A tryptophan on a helix is the most distinctive residue of this site on the target, an anti-sigma factor antagonist from Streptosporangiaceae. The starting design, a 73-residue minibinder, meets the site mainly with its second and third helices.

Target sequence: MTALAVTITHEPARTILTLDGELDMVSSARLTDTIDAALYGGRQHLVVDVSNLTFCDSAGIWALLRAERTVSAAGGTLELANVQGILKRVLDLTGAARAFRIITPGQLTSP

Starting binder: PSRVERAHAEFDRAVEEADDDEAFRLVFRYMDLLIEEIEEGPVSEELRRALQRAFAFIERVGEEADRRLAARR

The predicted pose of the binder on its target:
């Protein structure tokens, strides 16, 4: 049992990974494993939805960056959805937001 | 010295000694303390620069480590 659950929703043009719980150095393995499995299954356009994260520290932010690099290296795209609060502030202050395609709330729910 | 000041000094020392593995372990603790300050009050220019520096280090060293692991696969 881990502090992070990842729920997978398949849409025709993208796969949505919804993160529930806590993202840190330990729990990030769940995210890494899920992304690796999606890429192995041929999915190239991933969205990570962070709306249900209750905790994310600097190691969690690093894990999101690493996930983006992994997907990009495989020829895909990784976008973040519902980035808010302290996570948004840190990404903006560090310039790390440039590494992600951040989706506004409306873009996740409809085209 | 404060917790963030001590973490900063430990991180800086590891960087000056070119001990990237130690600096990588220390930078997450340092950055977490910086994030706590961002939550607690106004963000000074010094705080912003410190956060940017720590994050740039994580990116550089983490990318190098990831490239080495990928090359071994």
């Amino acid at each position: 049992m881990t502090a992070l659950a990842v729920t997978i929703t398949h849409e025709p043009a993208r796969t949505i990974l919804t993160l529930d719980g806590e993202l840190d150095m330990v729990s990030s393995a769940r995210l890494t494993d899920t992304i690796d499995a999606a890429l192995y299954g041929g999915r190239q356009h991933l969205v990570v939805d962070v709306s249900n994260l209750t905790f994310c520290d600097s190691a969690g932010i690093w894990a999101l960056l690493r996930a983006e690099r992994t997907v990009s290296a495989a020829g895909g795209t990784l976008e973040l959805a519902n980035v808010q609060g302290i996570l948004k502030r840190v990404l903006d202050l560090t310039g790390a937001a440039r590494a992600f395609r951040i989706i506004t709330p409306g873009q996740l729910t409809s085209p | 010295p404060s917790r963030v000041e001590r973490a900063h000094a430990e991180f800086d020392r590891a960087v000056e000694e070119a001990d990237d593995d130690e600096a990588f372990r220390l930078v997450f603790r340092y950055m977490d303390l910086l994030i706590e300050e961002i939550e607690e009050g106004p963000v000074s220019e010094e705080l912003r620069r410190a956060l940017q520096r720590a994050f740039a280090f994580i990116e550089r060293v983490g990318e190098e480590a990831d490239r080495r692991l990928a090359a071994r696969r």

Every verdict on binding here comes from a prediction, with structures and outcomes alike computed rather than measured. Each design is made from and compared with the reference, the best design so far.

## Design 1: Met31Gln, Val43Tyr, Gln52Met

Q: Binder Met31 touches target Ser58, loop residue Val43 touches target Leu93, and Gln52 hydrogen-bonds to that leucine's backbone. What happens when all three change?

A: The modelled interaction gets far weaker, and the binder cannot be placed reliably. Losing the glutamine's hydrogen bond may contribute, but no single substitution can be blamed.

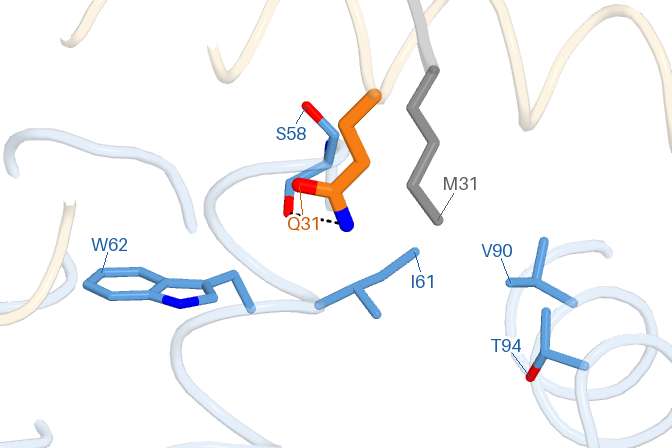
Met31Gln near target Ser58, Ile61 and Trp62, with the old side chain gray, the new one orange and target residues blue. These views use one predicted model apiece and draw its polar contacts as dashes; the description keeps to bonds found in a majority of the models.

## Design 2: Glu39Arg

Q: Binder Glu39, in helix 2, rests against target Ile86. What does reversing its charge do?

A: Predicted affinity is about the same, and the reference stays. Arginine also rests against Ile86, suggesting that this contact depends little on charge.

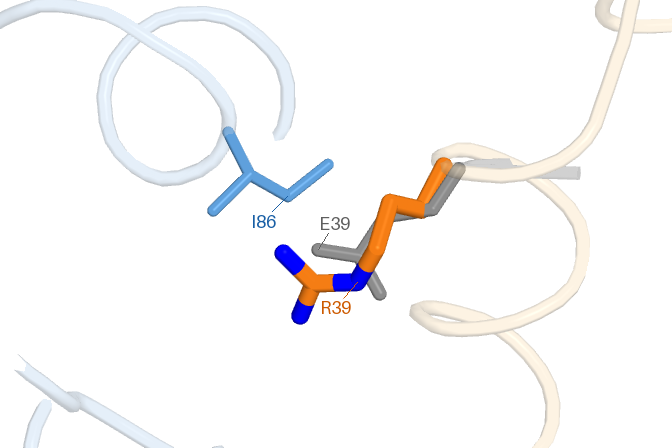
Glu39Arg beside target Ile86.

## Design 3: Glu39Gln

Q: What if the same glutamate beside target Ile86 becomes a neutral amide?

A: Again the prediction hardly moves. Glutamine keeps the contact, while binder Phe24 settles against target Trp62. The methylene groups common to all three side chains probably suffice for Ile86.

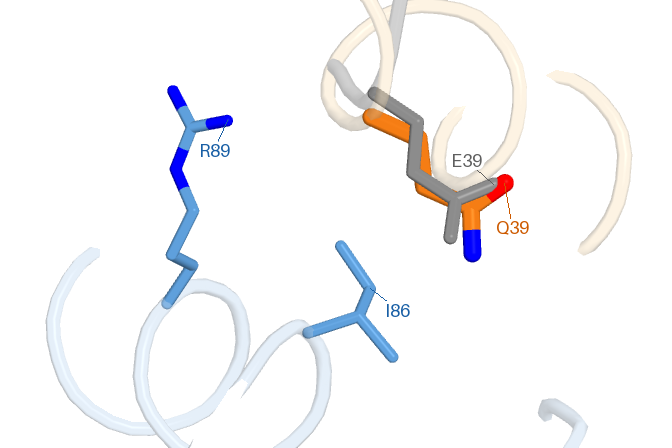
Glu39Gln with target Ile86 and Arg89.

## Design 4: Phe28Ile

Q: Binder Phe28, in helix 2, lies against target Met25, Ser58, Ala59 and Trp62, with a backbone hydrogen bond to Ser58. How does isoleucine compare?

A: It makes a poorer predicted binder. Ile28 loses Trp62 and the hydrogen bond, although binder Phe24 now meets the tryptophan. The smaller side chain probably lacks the ring's reach.

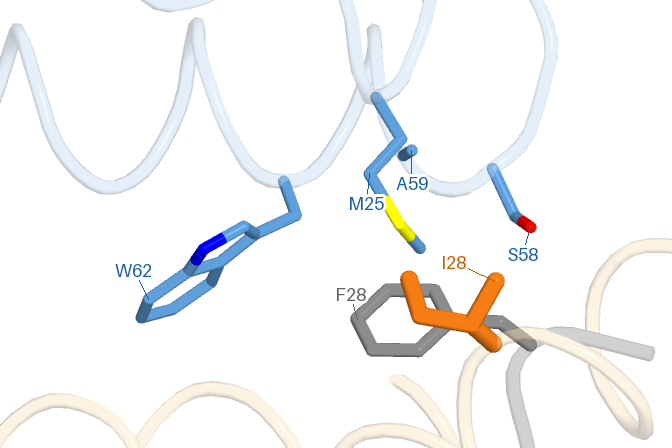
Phe28Ile among target Met25, Ser58, Ala59 and Trp62.

## Design 5: Gly62Tyr

Q: Binder Gly62, in helix 3, only grazes target Trp62 and Arg69. What does adding a ring do?

A: Predicted affinity falls. Tyrosine contacts target Trp62, Arg66 and Arg69, and binder Leu51 gains target Val90, but binder Glu63 no longer packs against Arg69. The ring may crowd an existing arrangement.

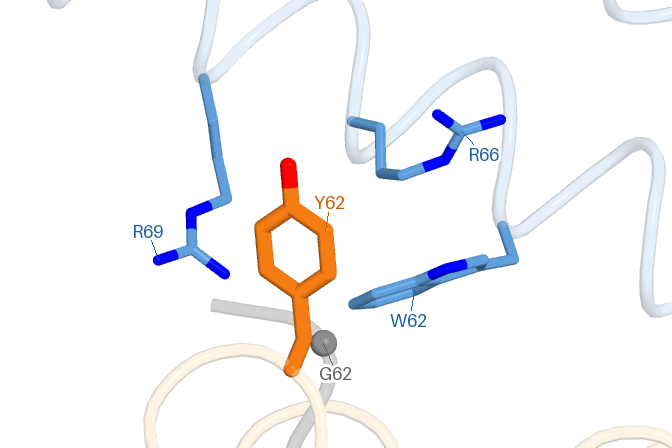
Gly62Tyr facing target Trp62, Arg66 and Arg69.

## Design 6: Phe24Leu, Asp32Ser, Ile58Tyr

Q: Binder Phe24 brushes target Trp62, and binder Ile58 rests on it. Binder Asp32 hydrogen-bonds to target Ser58, near the like-charged target Asp57. How do these substitutions fare together?

A: The design is predicted to bind far more weakly. No dependable arrangement emerges, so the cause is uncertain. Crowding at Trp62 and lost bonds to Ser58 are both plausible.

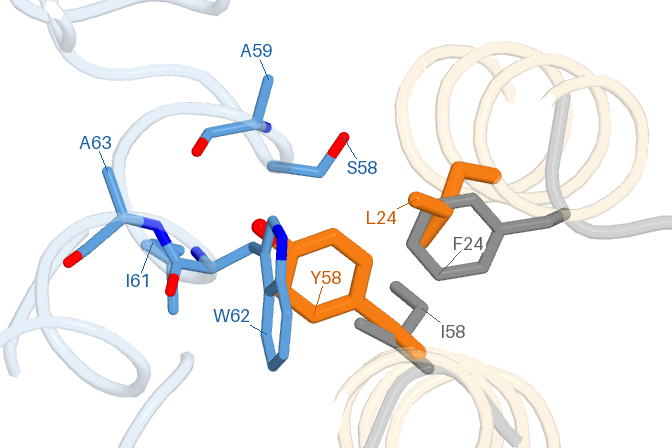
Ile58Tyr and Phe24Leu laid onto the reference's pose, near target Ser58, Ile61 and Trp62.

## Design 7: Phe28Pro

Q: What follows when proline replaces the binder ring that spans target Met25, Ser58, Ala59 and Trp62?

A: The modelled interaction gets weaker. Only the backbone hydrogen bond to Ser58 survives at this position. Lost packing is the likely cause, and proline may also strain helix 2.

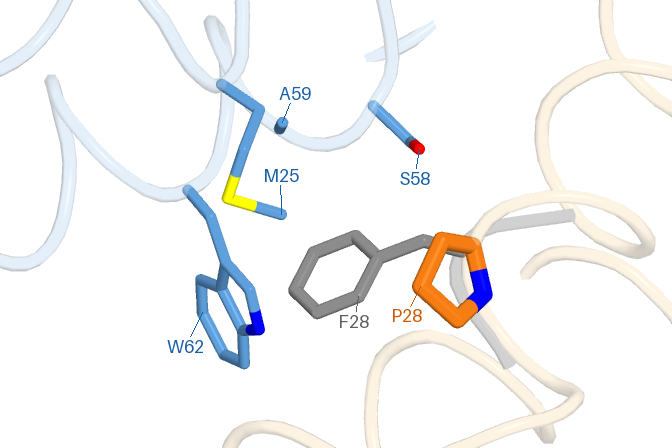
Phe28Pro with target Met25, Ser58, Ala59 and Trp62.

## Design 8: Ile38Val

Q: Binder Ile38, in helix 2, touches target Ile86 and Leu93. What comes of trimming it by one carbon?

A: Predicted affinity rises, and this design becomes the reference. Valine keeps both contacts, adds target Arg89 and forms a backbone hydrogen bond to it. The shorter side chain may allow a closer approach.

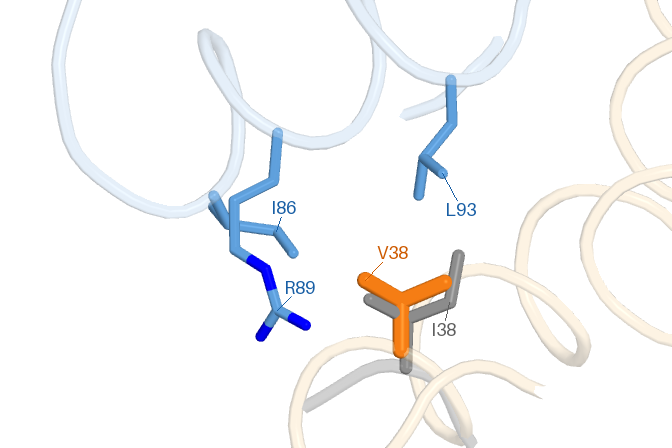
Ile38Val beside target Ile86, Arg89 and Leu93.

## Design 9: Gly62Ser

Q: Binder Gly62 now just skims target Trp62. How does a small polar side chain do here?

A: The result is a poorer predicted binder. Serine meets Trp62 and hydrogen-bonds to target Arg66 and Arg69, while binder Phe55 gains target Ile61. However, binder Glu59 loses target Leu65 and a salt bridge to Arg69, and binder Glu63 loses its packing on that arginine. Like tyrosine, serine seems to gain contacts at its neighbours' expense.

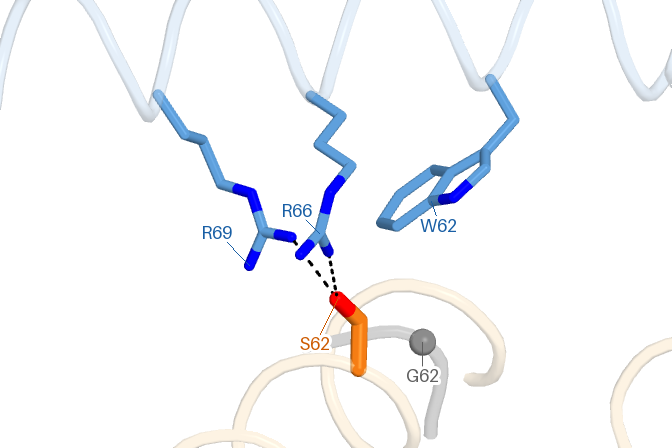
Gly62Ser facing target Trp62, Arg66 and Arg69.

## Design 10: Phe28Arg, Gln52His, Glu63Leu

Q: Binder Phe28 covers the patch beside target Trp62, Gln52 engages target Leu93 and Thr94, and Glu63 forms a salt bridge with target Arg69. What does replacing all three do?

A: Predicted affinity falls steeply. Arg28 retains only target Ala59 and the backbone bond to target Ser58. His52 loses the hydrogen bond to Leu93, and Leu63 touches Arg69 without pairing charges. Binder Phe24 gains Trp62, while binder Ile35 loses target Ile86. Any of these losses could matter.

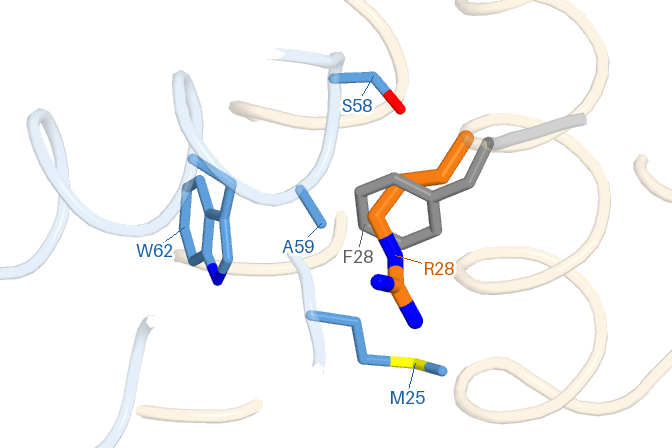
Phe28Arg among target Met25, Ser58, Ala59 and Trp62.

## Design 11: Glu40Arg, Arg48Glu, Phe55Met

Q: Binder Glu40, in helix 2, has no lasting target contact. In helix 3, Arg48 touches target Leu93, and Phe55 touches target Leu65, Thr94 and Ala96. How does this combination fare?

A: It is predicted to bind more tightly, and all three substitutions join Ile38Val in the reference. Arg40 stays off the target, Glu48 keeps Leu93, and Met55 keeps Leu65 and Thr94 but not Ala96. Methionine's flexibility or the rearranged charges may help, but their effects cannot be separated.

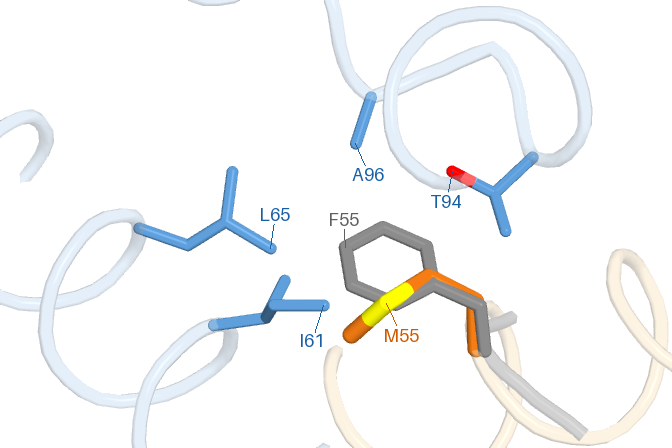
Phe55Met near target Ile61, Leu65, Thr94 and Ala96.

## Design 12: Ala50Lys

Q: Binder Ala50, in helix 3, makes no consistent contact with the target. What does lysine do there?

A: The modelled interaction gets stronger, so Ala50Lys is carried forward. Lysine has no steady target partner either. Binder Met55 gains target Ala96, while binder Glu59 loses its salt bridge to target Arg69. These shifts do not clearly explain the gain.

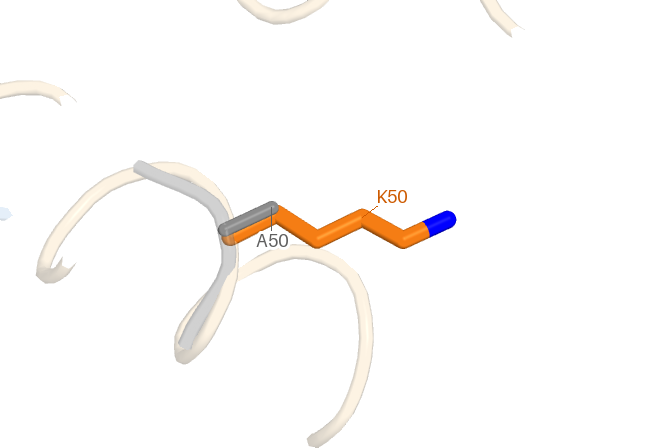
Ala50Lys, with no target residue close enough to draw.

## Design 13: Asp12Glu

Q: Binder Asp12 sits in helix 1, off the interface. What happens when it is lengthened?

A: Predicted affinity holds roughly level, and the reference stays. Glutamate keeps the charge and remains off the target. Binder Leu51 loses target Thr94 and binder Met55 loses target Ala96, apparently at little cost.

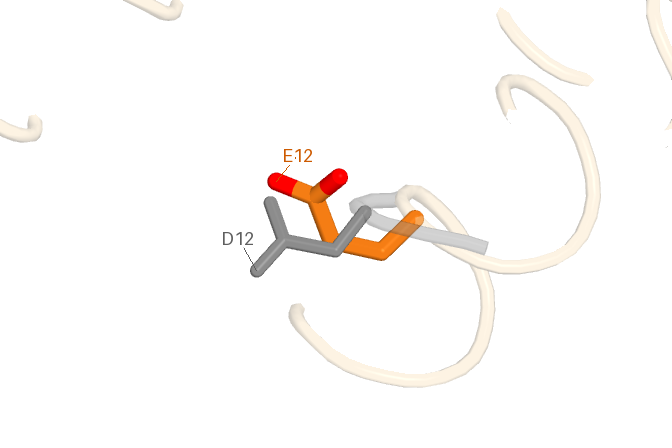
Asp12Glu, with no target residue nearby.

## Design 14: Val4Ala

Q: Binder Val4, also in helix 1, lacks a target partner. What does shortening it do?

A: This design is predicted to bind more weakly. Alanine has no partner either, so the contacts offer no explanation. An effect on the binder's own fold is possible.

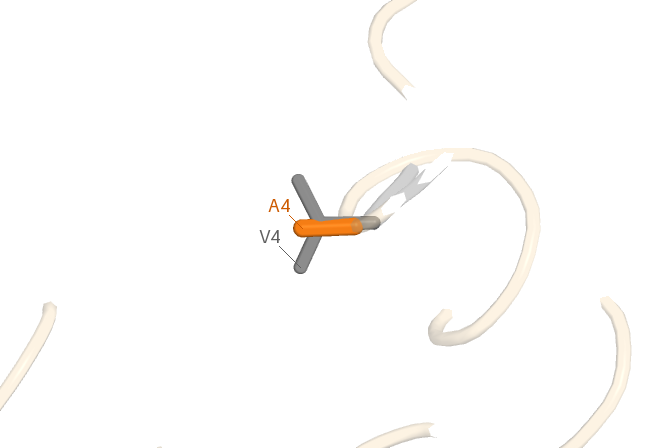
Val4Ala, with no target residue in range.

## Design 15: Phe28Gly

Q: What if binder Phe28, lying against target Met25, Ser58, Ala59 and Trp62, has its side chain removed?

A: A far poorer predicted binder results. Glycine keeps only the backbone bond to Ser58. Binder Ile35 loses its contact with that serine, though binder Met55 gains target Ile61. As with isoleucine and proline, reduced coverage of the patch is the likely cause.

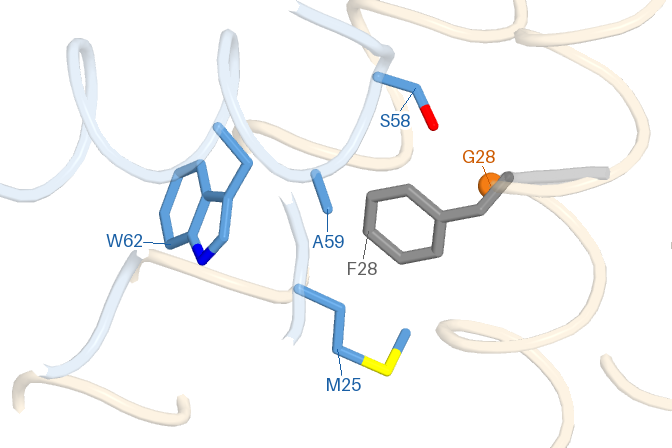
Phe28Gly with target Met25, Ser58, Ala59 and Trp62.

## Design 16: Asp21Glu

Q: Binder Asp21, in helix 2, has no regular contact with the target. How does glutamate compare?

A: The modelled interaction is essentially unchanged, and the substitution is not kept. Glutamate also stays clear of the target and carries the same charge, which probably explains the result.

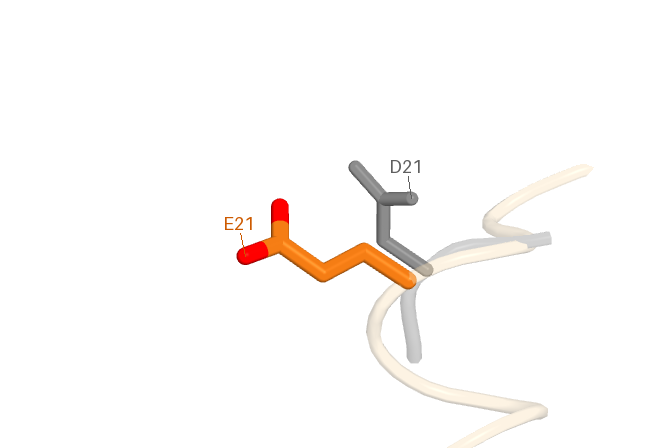
Asp21Glu, with no target residue near enough to show.

## What the predictions favor

Design 12 is the best overall and a far better predicted binder than the start, with a confidently modelled interface. It carries Ile38Val, Glu40Arg, Arg48Glu, Ala50Lys and Phe55Met.

Final binder: PSRVERAHAEFDRAVEEADDDEAFRLVFRYMDLLIEEVERGPVSEELERKLQRAMAFIERVGEEADRRLAARR

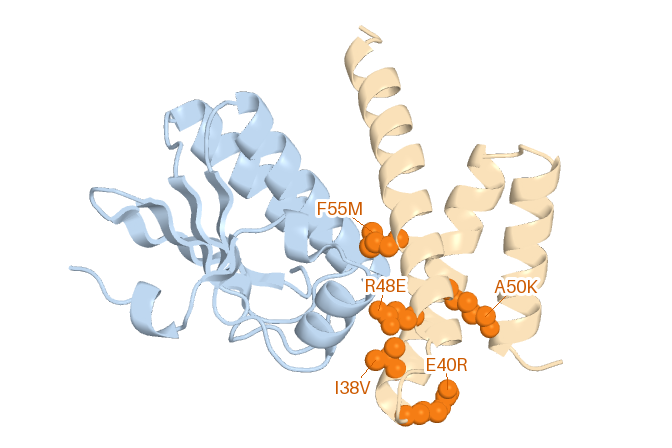
The final complex, with the target pale blue, the binder pale orange and side chains that differ from the start as orange spheres.

In binder helix 2, the predictions favor phenylalanine at 28, reaching from target Met25 to Trp62, and a compact valine at 38, beside target Ile86, Arg89 and Leu93. Between them, binder Met31 and Ile35 supply nonpolar packing and Asp32 hydrogen-bonds to target Ser58, though none is tested alone. Binder position 39 accepts glutamate, glutamine or arginine.

Along the binder's loop and helix 3, the favored design sets nonpolar Val43, Leu51, Met55 and Ile58 against the target surface formed by Leu93, Thr94, Leu65 and Trp62. It also keeps binder Gln52 bonded to the target backbone and binder Glu63 paired with target Arg69.

The predictions argue against shrinking binder Phe28 or Val4, and against replacing binder Gly62, where both a small and a large side chain add contacts yet lower predicted affinity.